# Tuning a nanobody against a four helix bundle protein

The target is a four helix bundle protein from the Bacteroidota/Chlorobiota group; the sequence used here may be one domain of it.

Target sequence: MRDFKKFVVWQLSHSLVLNIYQVTKNFPKEEIFGLTSQIRRSFASISYNISEGAGRVSEKEFANFINIALGSSNEAENQLLLAKDLGYISQDDFEILNNDLILIKKQLVSLRNKLIK

Starting nanobody: QVQLQESGGGLVQAGGSLRLSCTTSGFPLLIDAVSWFRQAPGEEREFVGAIKRLNGRTYYADSVKGRFTISRDNAKNTFYLQMNSLKTEDTAVYYCAALTPFFKSYNEPEEMAYWGQGTQVTVSS

Predicted starting complex, target first:
């Protein structure tokens, strides 16, 4: 049985979700049920799908959940761009968060490749 | 998963300046903050200051406020401690340490996940 907490990509994704919750505290209140909710959900979905996949018996099933996590990472990237263009996050914070997300995407692709041989 | 390396220590006259560097390697997003601590012989490790990785917010101990400045260079994965108006009581081994993003205090040595080796700063009169 896999322990999802031992996967580096999960640890990275979890840390990024914590950062997203902190950054989005400063979003306008009218976004509570809009972009704030949406971006938190997309980033959290990355780590959720890693943990869900790690609990599956087959490597094929695990890889399928990694694909879902990759989809969520693309949605999250789009939302970071939108937040930056709306002025909700600074250019500097955007660059940091975007680079963190790019690292996670690379780790997800690497894991998926190992799972599908 | 994260390694820290200090540099820039040495001997300096009172009133002088010195800049320490803390170079990080590994996965930067595992770092919530970098904190500087110092330890004089026979004394406990003392918090000097900290900088958040995201947003760049800084914190300083009262004993160094106004004289020390912490900054970062994300491109070089390096954090700096600029020490100005140095006093003989600033003589110590200076350490950089990293806090993970799991809701821990930036000013408590026991909360740090990763430590550098330390660099000696000696301020002569």

Residues are numbered sequentially along each chain, not by an antibody scheme. The site spans two helical stretches of the target, V8 to K25 and D93 to Q107. It mixes hydrophobic residues, such as L12, L18, I96 and L97, with polar S15 and N19 and acidic D93 and D100.

All structures and binding outcomes here are computed, and none is measured. Each variant makes one substitution in the best design so far, initially the starting nanobody.

## 1. R to S at position 53

Changing R to S at position 53, in the binder's CDR2, is expected to reduce affinity sharply. R53 forms a salt bridge with target D100, whereas the variant has no reliable modelled pose. Serine lacks both the charge and the reach for that pairing, which probably explains the loss.

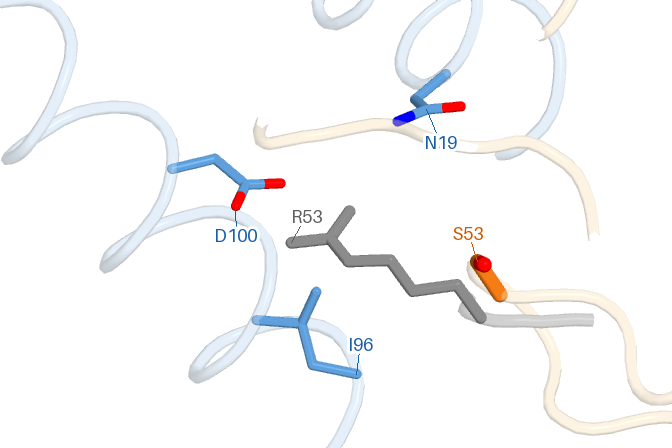
R to S at position 53, overlaid on the earlier pose, with the old side chain gray, the new one orange and target N19, I96 and D100 blue. Throughout, dashed lines are the polar contacts of just the one model drawn; some don't hold up in repeat predictions, and the text doesn't count them.

## 2. L to W at position 54

L to W at position 54, also in CDR2, is expected to reduce affinity greatly. Binder L54 rests against target N19, D93, I96 and L97, touching both helical stretches. The variant cannot be placed with confidence, and the rigid indole may be too large for this space.

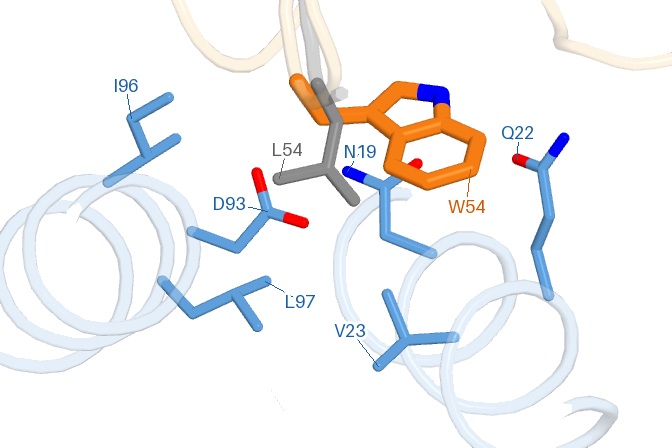
L to W at position 54, overlaid on the earlier pose, with target N19, Q22, V23, D93, I96 and L97.

## 3. K to N at position 52

A large reduction in affinity is expected from K to N at position 52, in CDR2. Binder K52 makes no consistent contact with the target and the variant's placement is uncertain, so contacts do not explain the result. The lysine might support the loop carrying R53 and L54.

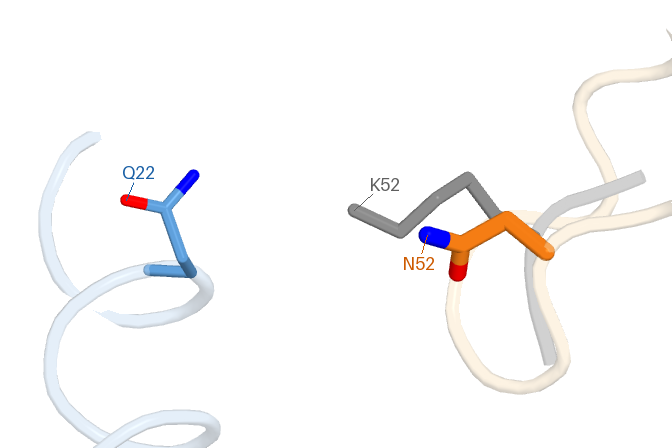
K to N at position 52, with target Q22.

## 4. R to W at position 53

With R to W at position 53, affinity is expected to fall, though less steeply than with serine. Tryptophan cannot reproduce the salt bridge to target D100, and no dependable pose emerges. Why its penalty is smaller is unclear.

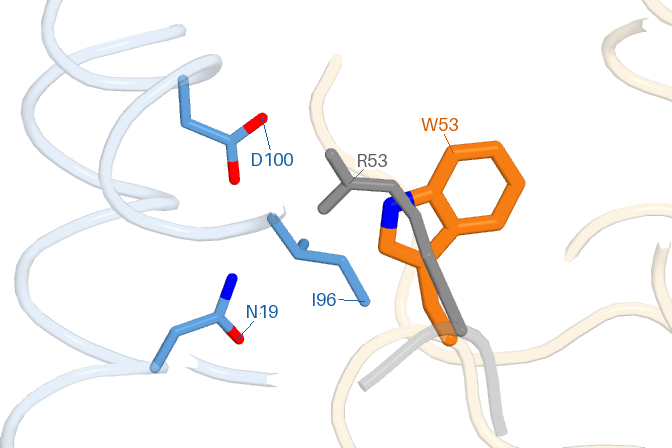
R to W at position 53, overlaid on the earlier pose, with target N19, I96 and D100.

## 5. R to I at position 53

The substitution of R to I at position 53 is expected to reduce affinity severely. The modelled complex becomes uncertain, plausibly because a branched hydrocarbon offers nothing to the carboxylate of target D100, arginine's former partner.

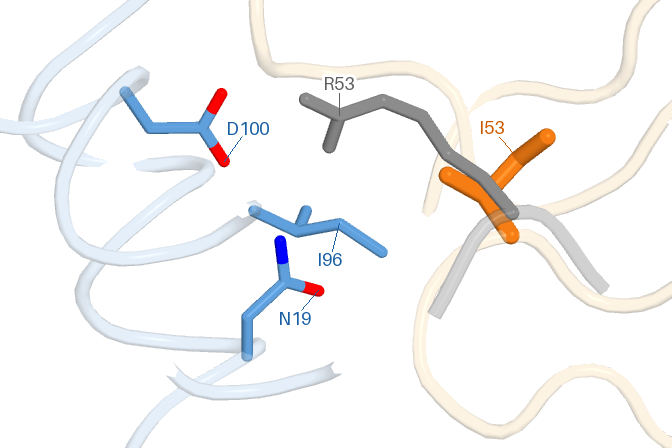
R to I at position 53, overlaid on the earlier pose, with target N19, I96 and D100.

## 6. L to W at position 29

In CDR1, L to W at position 29 is expected to reduce affinity by a wide margin. Binder L29 nestles among target L12, S15, D100 and I104, while the tryptophan variant finds no convincing fit. Both side chains are hydrophobic, so size or shape is the likelier problem.

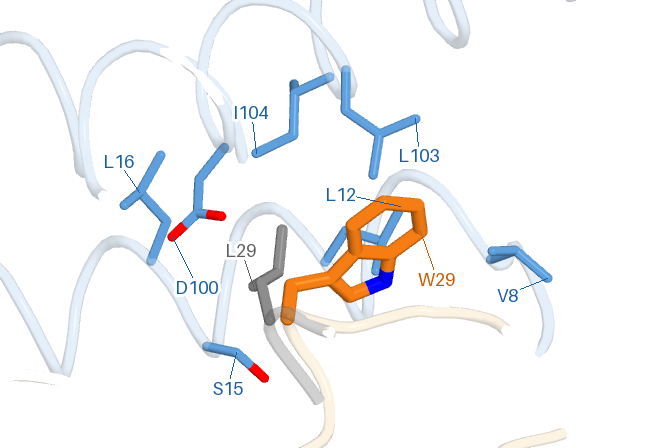
L to W at position 29, overlaid on the earlier pose, with target residues including L12, S15, D100 and I104.

## 7. F to Y at position 103

F to Y at position 103, in CDR3, is expected to leave affinity about the same. Neither ring touches the target consistently in this design, so the added hydroxyl seems to have little to gain or disturb. The starting nanobody remains the best design so far.

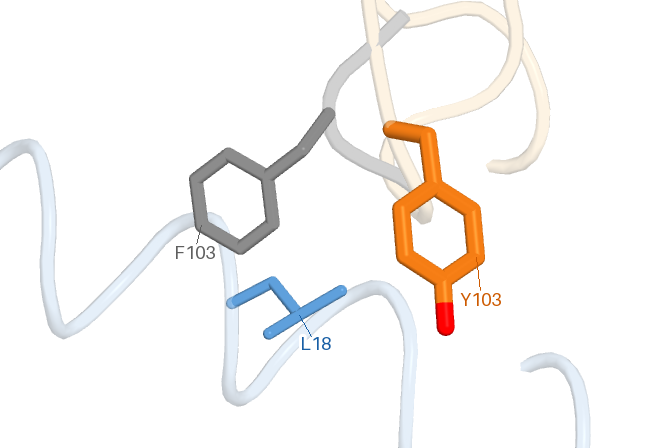
F to Y at binder position 103, with target L18.

## 8. R to Y at position 53

Affinity is expected to drop steeply with R to Y at position 53. The salt bridge to target D100 gives way to a poorly defined complex. Tyrosine can donate a hydrogen bond, but its neutral hydroxyl is apparently no substitute for arginine's charged guanidinium group.

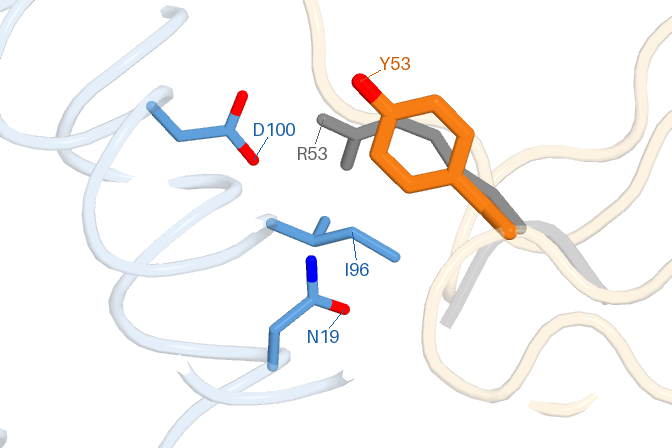
R to Y at position 53, with target N19, I96 and D100.

## 9. L to E at position 54

Changing L to E at position 54 is expected to reduce affinity strongly. Leucine lies against target N19, D93, I96 and L97, and no trustworthy arrangement is found for glutamate. In the same spot, its negative charge would probably be repelled by D93 and poorly solvated beside I96 and L97.

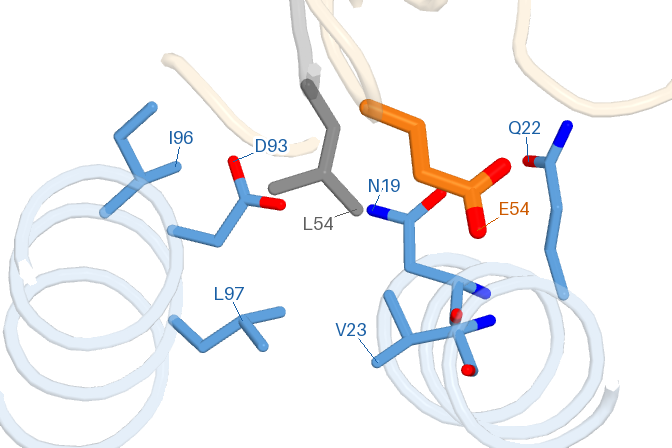
L to E at position 54, overlaid on the earlier pose, with target N19, Q22, V23, D93, I96 and L97.

## 10. N to G at position 55

N to G at position 55, in CDR2, is expected to enhance affinity. Both residues make a backbone hydrogen bond to target D93, so that contact does not account for the gain. Glycine tolerates backbone angles that strain other residues and may let the loop turn more easily. This variant becomes the best design so far, and G55 is carried forward.

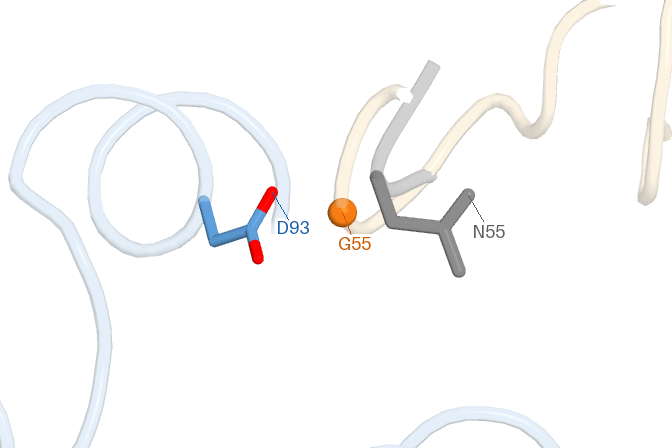
N to G at position 55, with target D93.

## 11. R to H at position 53

Made alongside G55, R to H at position 53 is expected to reduce affinity sharply. Arginine still pairs with target D100, but the histidine variant cannot be positioned reliably. Histidine is shorter and mostly uncharged at neutral pH, again suggesting a need for a long, positive side chain. R53 stays.

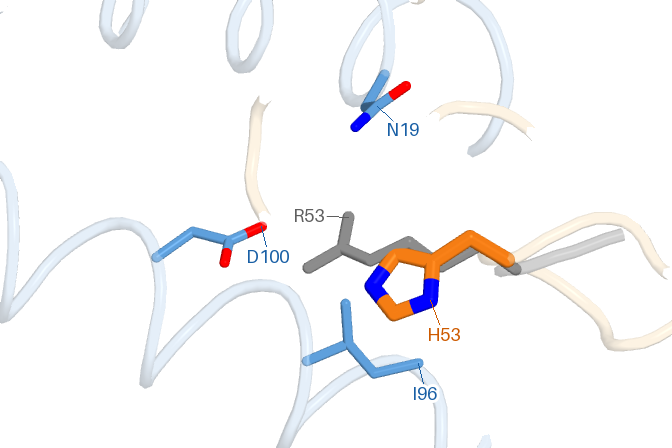
R to H at position 53, with target N19, I96 and D100.

## 12. F to G at position 102

Enhanced affinity is expected from F to G at position 102, in CDR3. The phenylalanine leans on target L18, which glycine only grazes. Elsewhere, binder L29 picks up a contact with target I104, also seen in the starting complex, while binder R72 loses a salt bridge it makes to target D93 in the preceding best design.

These mixed changes do not clearly explain the gain, though removing the ring may let the loops settle more comfortably. The best design so far now carries G55 and G102.

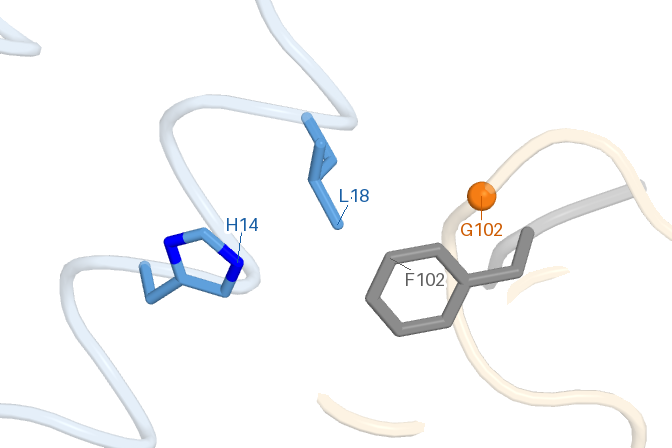
F to G at position 102, with target H14 and L18.

## 13. P to Y at position 101

P to Y at position 101, in CDR3, is expected to reduce affinity. Both residues sit against target L18 and N19, and tyrosine even adds a hydrogen bond to N19. The cost may lie in losing proline's restraint on the backbone beside the flexible binder G102. An extra hydrogen bond does not guarantee a better design, and P101 is kept.

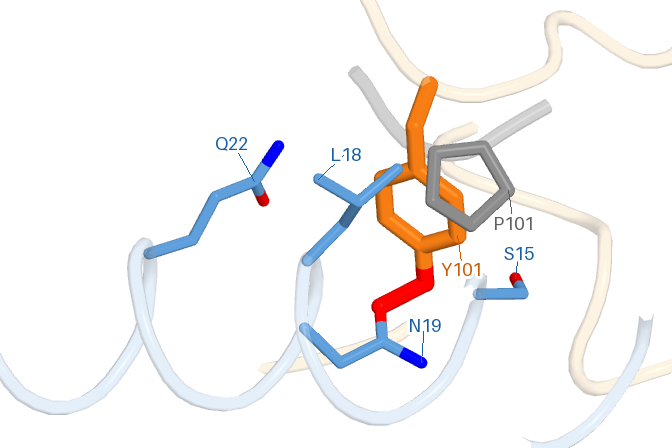
P to Y at position 101, with target S15, L18, N19 and Q22.

## 14. F to G at position 103

Affinity is expected to be essentially unchanged by F to G at position 103. In the best design so far, binder F103 touches target K25, whereas glycine makes no lasting contact. The ring's contribution therefore appears small, but with no gain from removing it, F103 remains.

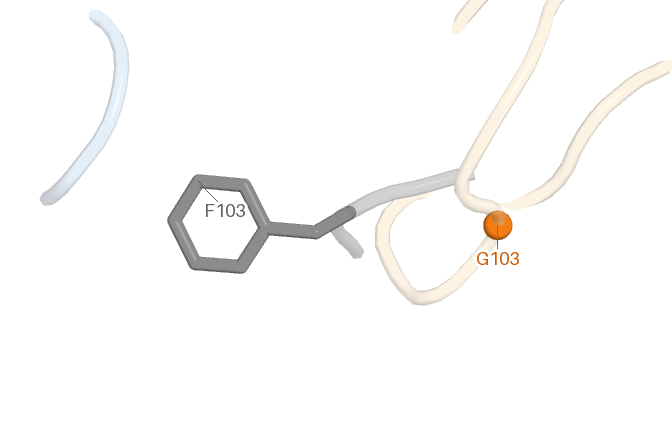
F to G at binder position 103, with the old binder overlaid on the new pose and no target residue near enough to draw.

## 15. L to V at position 29

In CDR1, L to V at position 29 is expected to enhance affinity. Leucine contacts target L12, D100 and I104; valine keeps L12 and D100, gives up I104 and adds S15 and L16. The shorter, beta-branched side chain may seat the loop closer to the helix bearing L12, a reading consistent with the large penalty for tryptophan here. V29 is kept.

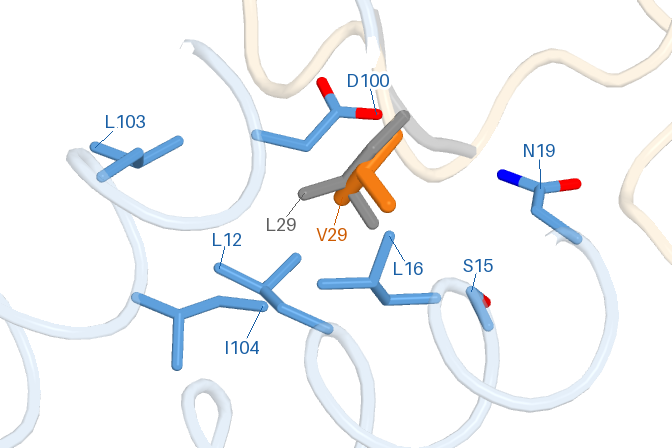
L to V at position 29, with target residues including L12, S15, L16, D100 and I104.

## The resulting design

The best design overall combines N to G at position 55, F to G at position 102 and L to V at position 29. Together they are expected to enhance affinity greatly over the start, and the interface is predicted with confidence.

Final nanobody: QVQLQESGGGLVQAGGSLRLSCTTSGFPVLIDAVSWFRQAPGEEREFVGAIKRLGGRTYYADSVKGRFTISRDNAKNTFYLQMNSLKTEDTAVYYCAALTPGFKSYNEPEEMAYWGQGTQVTVSS

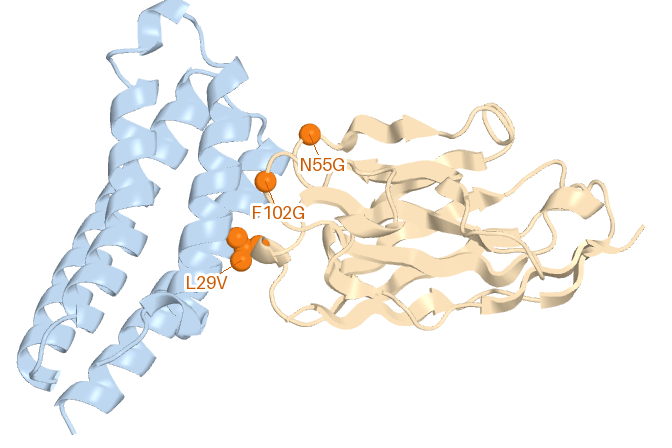
The whole final complex, with the target pale blue, the binder pale orange and side chains that differ from the start as orange spheres.

## What this target wants from a binder

In CDR1, the predictions favor a hydrophobic cluster around target L12. Binder F27 covers target V8, L12 and L103, and binder L30 also meets L12, although neither position is varied here. Position 29 does best with compact valine and poorly with bulky tryptophan.

In CDR2, they favor arginine at 53 opposite target D100, a medium-sized hydrophobic leucine at 54 against target I96 and L97, and glycine at 55, which preserves the backbone hydrogen bond to target D93. Lysine is preferred to asparagine at 52 despite lacking a consistent contact.

In CDR3, they favor proline at 101, against target S15, L18 and N19, and glycine over phenylalanine at 102. Binder position 103 appears tolerant, even though its ring touches target Q22 in the final complex.

The changes to avoid, according to these predictions, are removing the positive charge at 53, placing an acid at 54, and putting large aromatic side chains at 29, 54 or 101.